# Nanobody substitutions against a stress-response A/B barrel protein

The target is a stress-response A/B barrel domain-containing protein from Bacteroidota, possibly a single domain of it. Its site combines a helical surface, a β-strand and a neighbouring loop.

Target sequence: MKRVIFLMLIALILSTTVQGQESKEEIQYYRVLAIKFKFGKADEGINRGMNLFKQALTDIGRENMVFQSESGPYDLLVFDPVSKDSPFQDDFRGDHFKAMIEIMGSEEALMKEIQEWSELVESQEIYYYKRIG

Starting nanobody (VHH): QVQLVESGGGLVQAGGSLRLSCAASGSIFRIIFMGWYRQAPGKERELVAAILGEDLPLYADSVKGRFTISRDNAKNTVYLQMNSLKPEDTAVYYCNFWIIQPGPGHSVIKQYWGKGTPVTVSS

Computed backbone of the complex, before any changes:
Amino acid sequence: MKRVIFLMLIALILSTTVQGQESKEEIQYYRVLAIKFKFGKADEGINRGMNLFKQALTDIGRENMVFQSESGPYDLLVFDPVSKDSPFQDDFRGDHFKAMIEIMGSEEALMKEIQEWSELVESQEIYYYKRIG
Amino acid sequence: QVQLVESGGGLVQAGGSLRLSCAASGSIFRIIFMGWYRQAPGKERELVAAILGEDLPLYADSVKGRFTISRDNAKNTVYLQMNSLKPEDTAVYYCNFWIIQPGPGHSVIKQYWGKGTPVTVSS
């Protein structure tokens, strides 16, 4: 696995060619989950979400971008890369959920954590963004 | 708007079976969580079975092997088949859905709860 990644990085460096300066920018689409927690619950909600949902994603080798708000109407913004054609597809949910069970130690513990975390949430909104820079 | 309608509760003798249903109707893009909770008198509400996302069922240890959760995506409905019922299963059972639905210019995720369906298991 690391050897494949290393060779891909070498190929990327070597493919920066002098003769082909013009390349087409690849457009990325993001599903943004915007979370507001109940009054006084944002620090707890963010910490528990990072320790479970984000940690589980990392454990299966996947990435997203997570921003804590310094101002504005939301406490947490979660940017998941998506394809233009399948923005609602959740192709990593099975392994992500299994990783969450491992973090919590049992199915029952995960069920309790989901219940408790959900009680901290005021609202969750979904937005879609196209990256243009 | 989303509405949840529960059915299937009642009185049953120990060792018997019941099948609970909960159907969602309204402005639904996707249901990302379907859960069954129960609350007995004087006790805290507990999550006893859930489907995470499309197809991952989870069960509390107290009901594993006796209860089966399933969903019918075409009907936006969750079922709880409860077999080998015990008096300790006596409670009001509530369905809970997390639903992606349309909002002004975006989507929202909201929780919805059923009104509850009583289950009594007699000795």

On the target, the helical surface includes F97 and E107–S118, the strand spans Q124–Y128, and the loop carries F88, D91 and F92. Numbering is sequential along each chain, without an antibody numbering scheme. Nothing here is measured: all structures and effects on binding come from a model.

All substitutions are in the nanobody. Each mutant is built on and compared with the reference, the best design so far, which stays in place unless a replacement is stated.

## 1. H106R + S107G

In CDR3, H106 lies against target E125 and Y127, while S107 pairs its backbone with target I126. Predicted affinity decreases. R106 contacts Y127 and Y128, and both new residues form backbone hydrogen bonds with I126, but binder V108 leaves target E125. Glycine may make this strand-pairing segment too flexible, although neither substitution is tested alone.

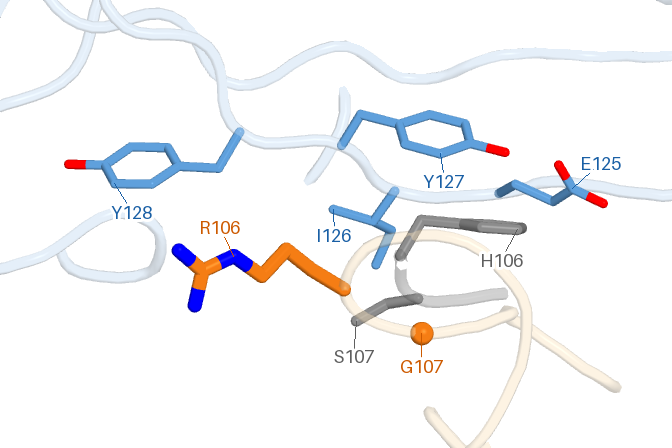
H106R + S107G beside target E125–Y128, with old side chains in gray, new ones in orange and target residues in blue. The close-ups each come from a single predicted structure, whose polar contacts are dashed; the discussion ignores those that don't recur across predictions.

## 2. I100W + I109Q

Both CDR3 isoleucines touch target I126, and I109 also contacts target Q124 and pairs with its backbone. The mutant ranks far lower. W100 reaches target F88 and Q109 adds a hydrogen bond to Q124, so the cause is not obvious from their contacts. A polar amide beside I126, or the bulk of tryptophan, may fit poorly.

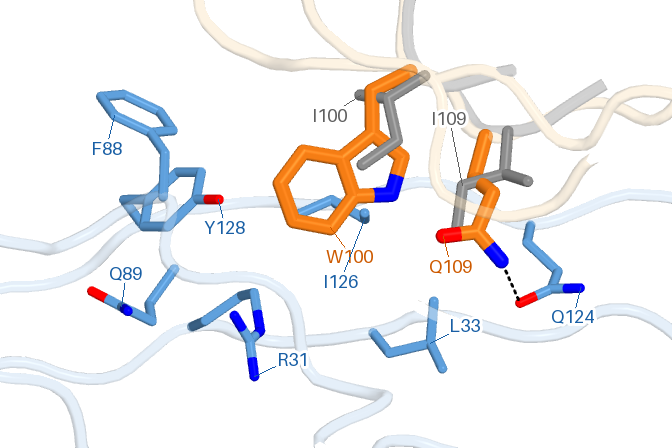
I100W + I109Q near target L33, F88, Q124 and I126.

## 3. G53I + I109T

G53 in CDR2 only grazes target F97, whereas I109 rests on the target strand. This pair is predicted to diminish binding sharply. The model finds no reliable placement for the nanobody, leaving no new contacts to interpret. Isoleucine could strain CDR2, and threonine offers the strand less nonpolar surface.

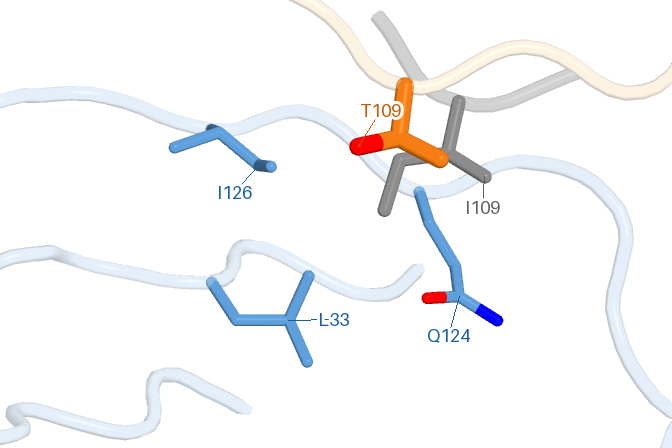
I109T with target L33, Q124 and I126.

## 4. I99A

I99 in CDR3 makes no consistent contact with the target. Predicted affinity increases, and the mutant becomes the reference. A99 makes no consistent contact either, but the nanobody shifts on the target. The effect is presumably indirect, perhaps a change in how CDR3 presents the adjacent W98 and I100.

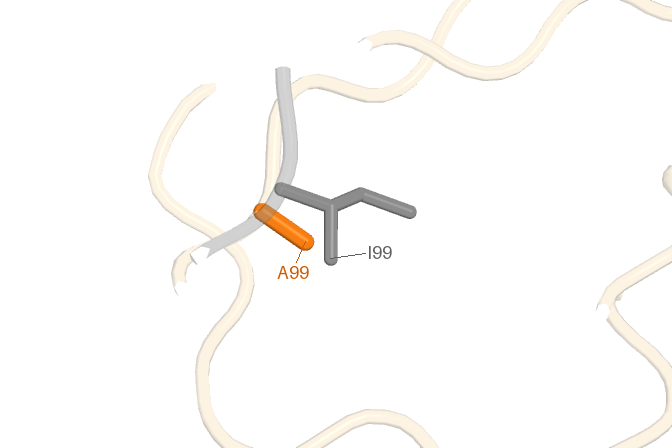
I99A, with no target residue close enough to be drawn.

## 5. F33W + A50R

F33 in CDR1 and A50 in CDR2 lightly touch target I114 and M111, respectively. By the model, the mutant is much less likely to bind. No dependable binding geometry emerges. Both side chains grow, and one gains a charge, so crowding against the nonpolar helix face is a plausible cause.

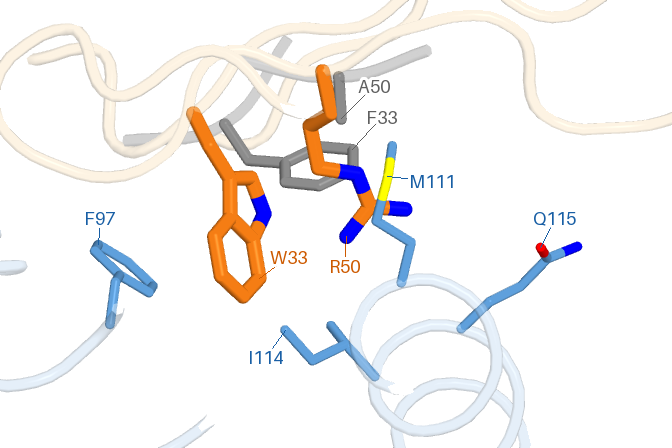
F33W + A50R with target F97, M111, I114 and Q115.

## 6. R30K + I109V

R30 in CDR1 contacts target F88 and forms a salt bridge with target D91; I109 holds the strand at Q124. The combination is predicted to be deleterious. K30 loses the salt bridge, and V109 keeps its packing but loses the backbone bond. As the nanobody shifts, its Y37 and W98 leave target Q115 and S118, suggesting looser anchoring at both strand and helix.

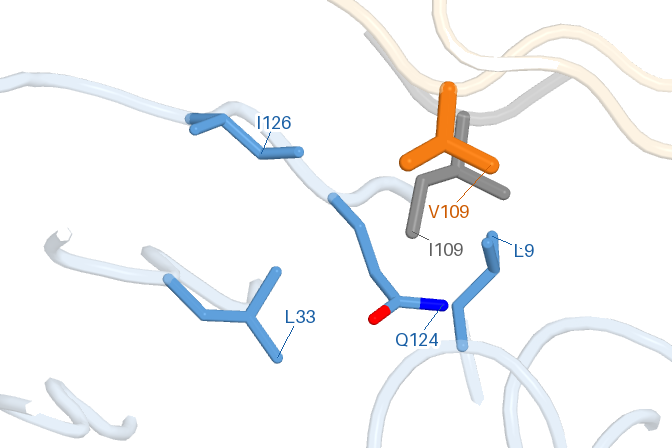
I109V near target L9, L33, Q124 and I126.

## 7. L56I + L58T

In CDR2, L56 rests on target F97, and L58 covers target E107, L110 and M111. Predicted affinity decreases steeply. In a shifted complex, I56 touches G94 and F97, while T58 retains only E107. Two β-branched residues may suit this part of CDR2 poorly, but their separate effects are unknown.

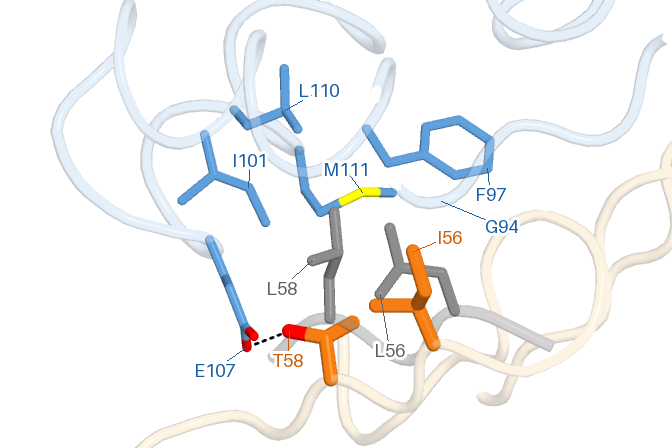
L56I + L58T beside target F97, E107, L110 and M111.

## 8. R30W

R30 bridges to target D91 and lies against target F88. The substitution is predicted to be neutral and is not carried forward. The nanobody shifts, and W30 keeps the F88 contact without the charge pair. The salt bridge therefore seems dispensable when a large aromatic side chain covers F88.

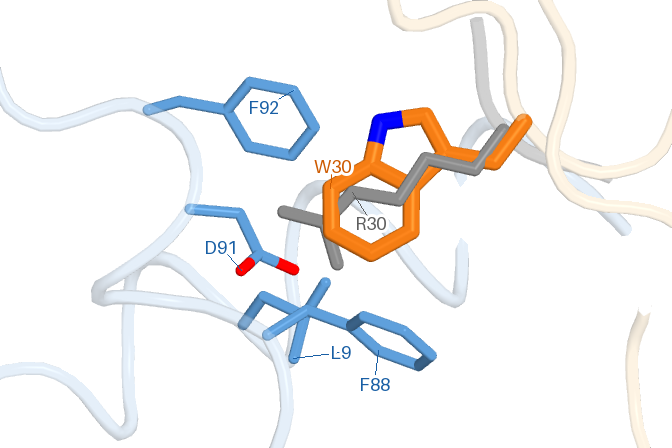
R30W near target F88, D91 and F92.

## 9. I109F

I109 sits against target Q124 and I126, with a backbone bond to the former. The mutant ranks well below the reference, by a large margin. F109 preserves these interactions and adds target I10, but the nanobody moves and its L52 loses target I114. The ring may fit less well than isoleucine despite touching more of the target.

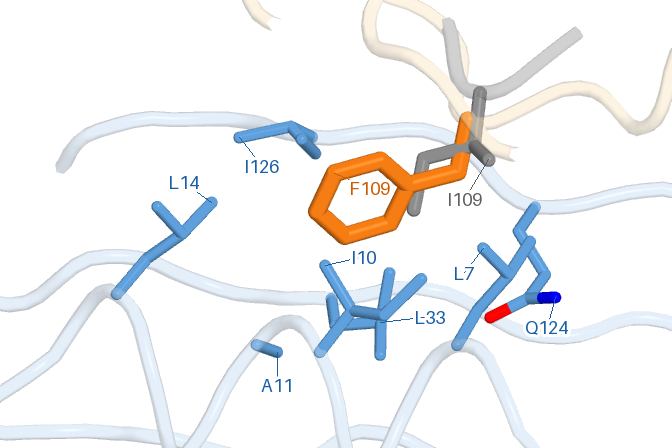
I109F among target I10, L33, Q124 and I126.

## 10. I109G

This substitution removes the side chain that contacts target Q124 and I126. It is predicted to diminish binding greatly. The backbone of G109 pairs with I126 instead of Q124, and the displaced nanobody loses helix contacts at target I114 and Q115. The isoleucine side chain probably helps keep the strands in register.

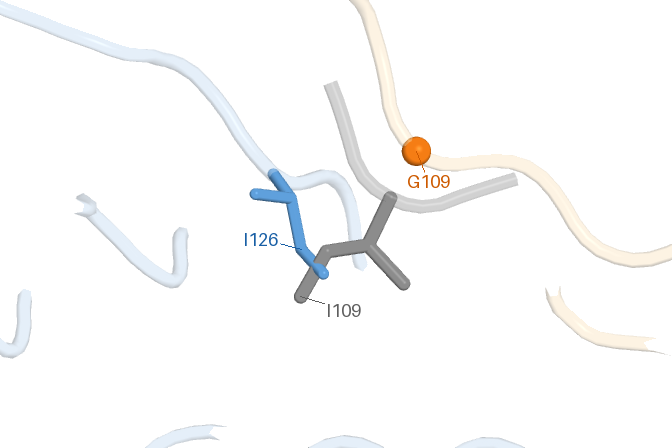
I109G near target I126, with the old binder laid onto the new pose.

## 11. I109Y

Tyrosine replaces the same isoleucine beside target Q124 and I126. Predicted affinity decreases, though less than with phenylalanine. Y109 retains the backbone bond and packing and also reaches target L33, while binder L52 again loses target I114. The results so far suggest that this position needs a particular aliphatic shape, which extra bulk cannot replace.

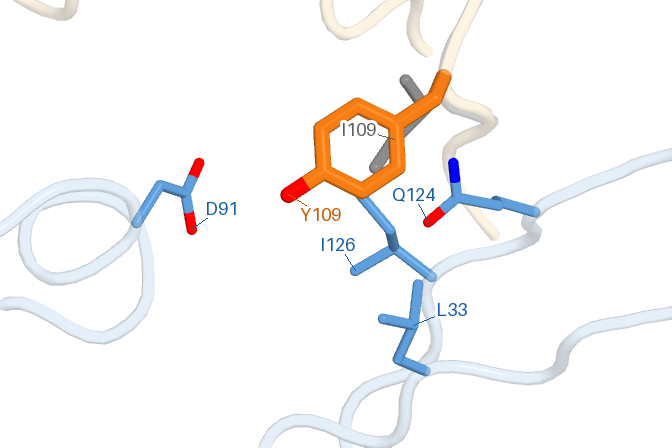
I109Y with target L33, D91, Q124 and I126.

## 12. F33M + L58A

F33 has only a marginal contact with target I114, while L58 spans target E107, L110 and M111. The pair is predicted to boost binding and becomes the reference. M33 contacts M111 and I114, and A58 keeps only E107. The nanobody resettles, bringing its L52, L56 and I100 against target M111, K98 and F92, respectively.

Flexible methionine may follow the helix surface better once position 58 is small, though neither substitution is isolated. Mutant 7 gives up the same L58 contacts, so that loss alone does not decide the outcome.

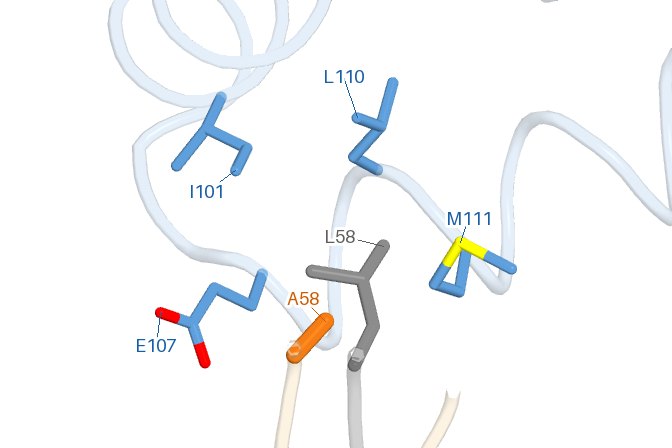
L58A beside target I101, E107, L110 and M111.

## 13. E54A + H106M

E54 in CDR2 brushes target F92, and H106 contacts target E125 and Y127. The model makes this mutant far less likely to bind. A54 remains a marginal contact, but M106 has no stable partner, and the shifted nanobody loses the backbone bond from its I109 to target Q124. Disrupted strand pairing is a likely cause, although E54A may contribute.

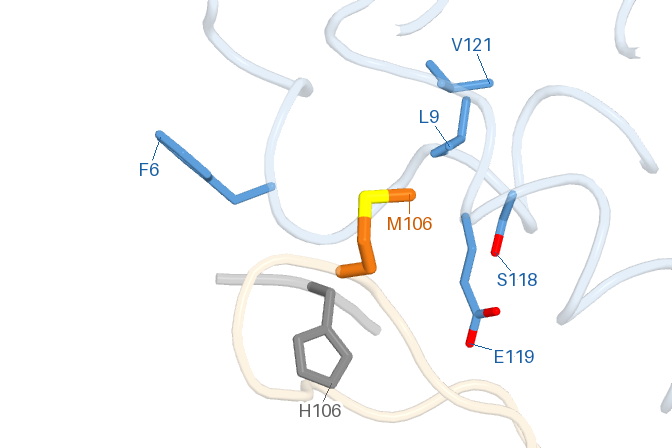
H106M with target F6, L9, S118, E119 and V121, the old binder laid onto the new pose.

## 14. H106Y + S107A

H106 lies over target E125 and Y127, and S107 is backbone-bonded to target I126. These substitutions are predicted to be beneficial, and the mutant becomes the reference. Y106 contacts target F88, I126 and Y128, A107 packs against I126, and both pair with the I126 backbone. Binder R30 also regains its salt bridge with target D91.

Mutant 1 makes the same backbone bonds, so the advantage probably lies in the side chains: an aromatic ring linking loop and strand, a methyl group on I126, or both.

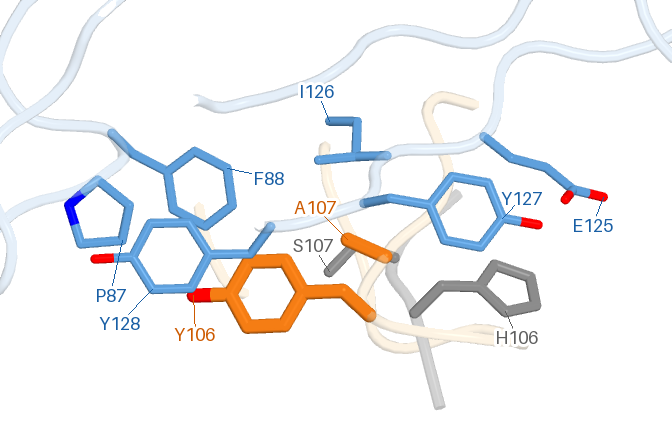
H106Y + S107A beside target P87, F88 and E125–Y128.

## 15. I32L + P57L

I32 in CDR1 rests on target F92, and P57 in CDR2 is barely in contact with target E107. The mutant ranks lower. Neither leucine makes more than a glancing contact, binder I100 leaves F92, and the R30 salt bridge is lost. Isoleucine's shape may be needed at the target loop, or proline may be bracing CDR2.

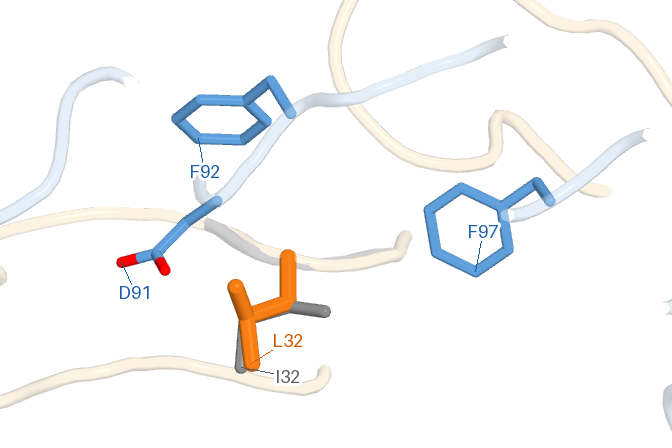
I32L near target D91, F92 and F97.

## Best design

Mutant 14, carrying F33M + L58A + I99A + H106Y + S107A, is the best overall. It ranks far above the starting nanobody, and its interface is modelled with confidence.

Sequence: QVQLVESGGGLVQAGGSLRLSCAASGSIFRIIMMGWYRQAPGKERELVAAILGEDLPAYADSVKGRFTISRDNAKNTVYLQMNSLKPEDTAVYYCNFWAIQPGPGYAVIKQYWGKGTPVTVSS

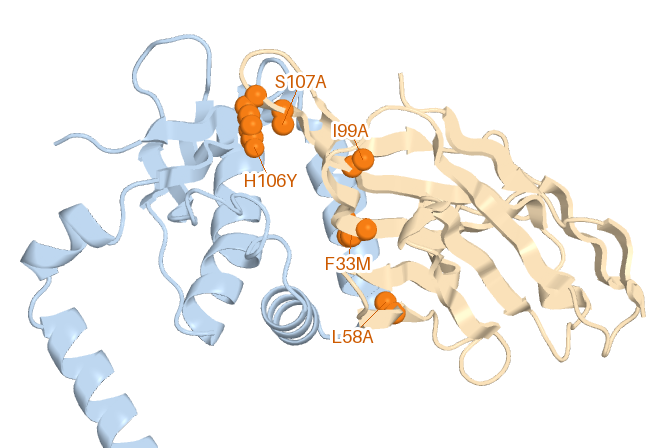
The whole complex, with the target in pale blue, the binder in pale orange and side chains that differ from the start as orange spheres.

## What the target favors

The predictions favor a CDR3 that pairs with the target strand, using the backbone of binder residues 106, 107 and 109 to meet target I126 and Q124. Isoleucine is preferred at 109: every mutant that replaces it ranks lower, although only F, G and Y are tested alone. Tyrosine at 106 with alanine at 107 adds favorable nonpolar packing, and alanine is preferred to isoleucine at the non-contacting position 99.

On the helical surface, target F97, M111 and I114 suit moderately sized, nonpolar side chains, supplied by binder M33 (favored together with A58), L52 and L56. Binder Y37 and W98 cover target Q115 and S118. At the loop, target F88 accepts arginine or tryptophan at binder position 30, while binder I32 and I100 cover target F92.

The predictions argue against combining bulk and charge at binder positions 33 and 50, against β-branched residues at both 56 and 58, and against changes that disturb the strand pairing. Additional contacts alone do not ensure higher predicted affinity.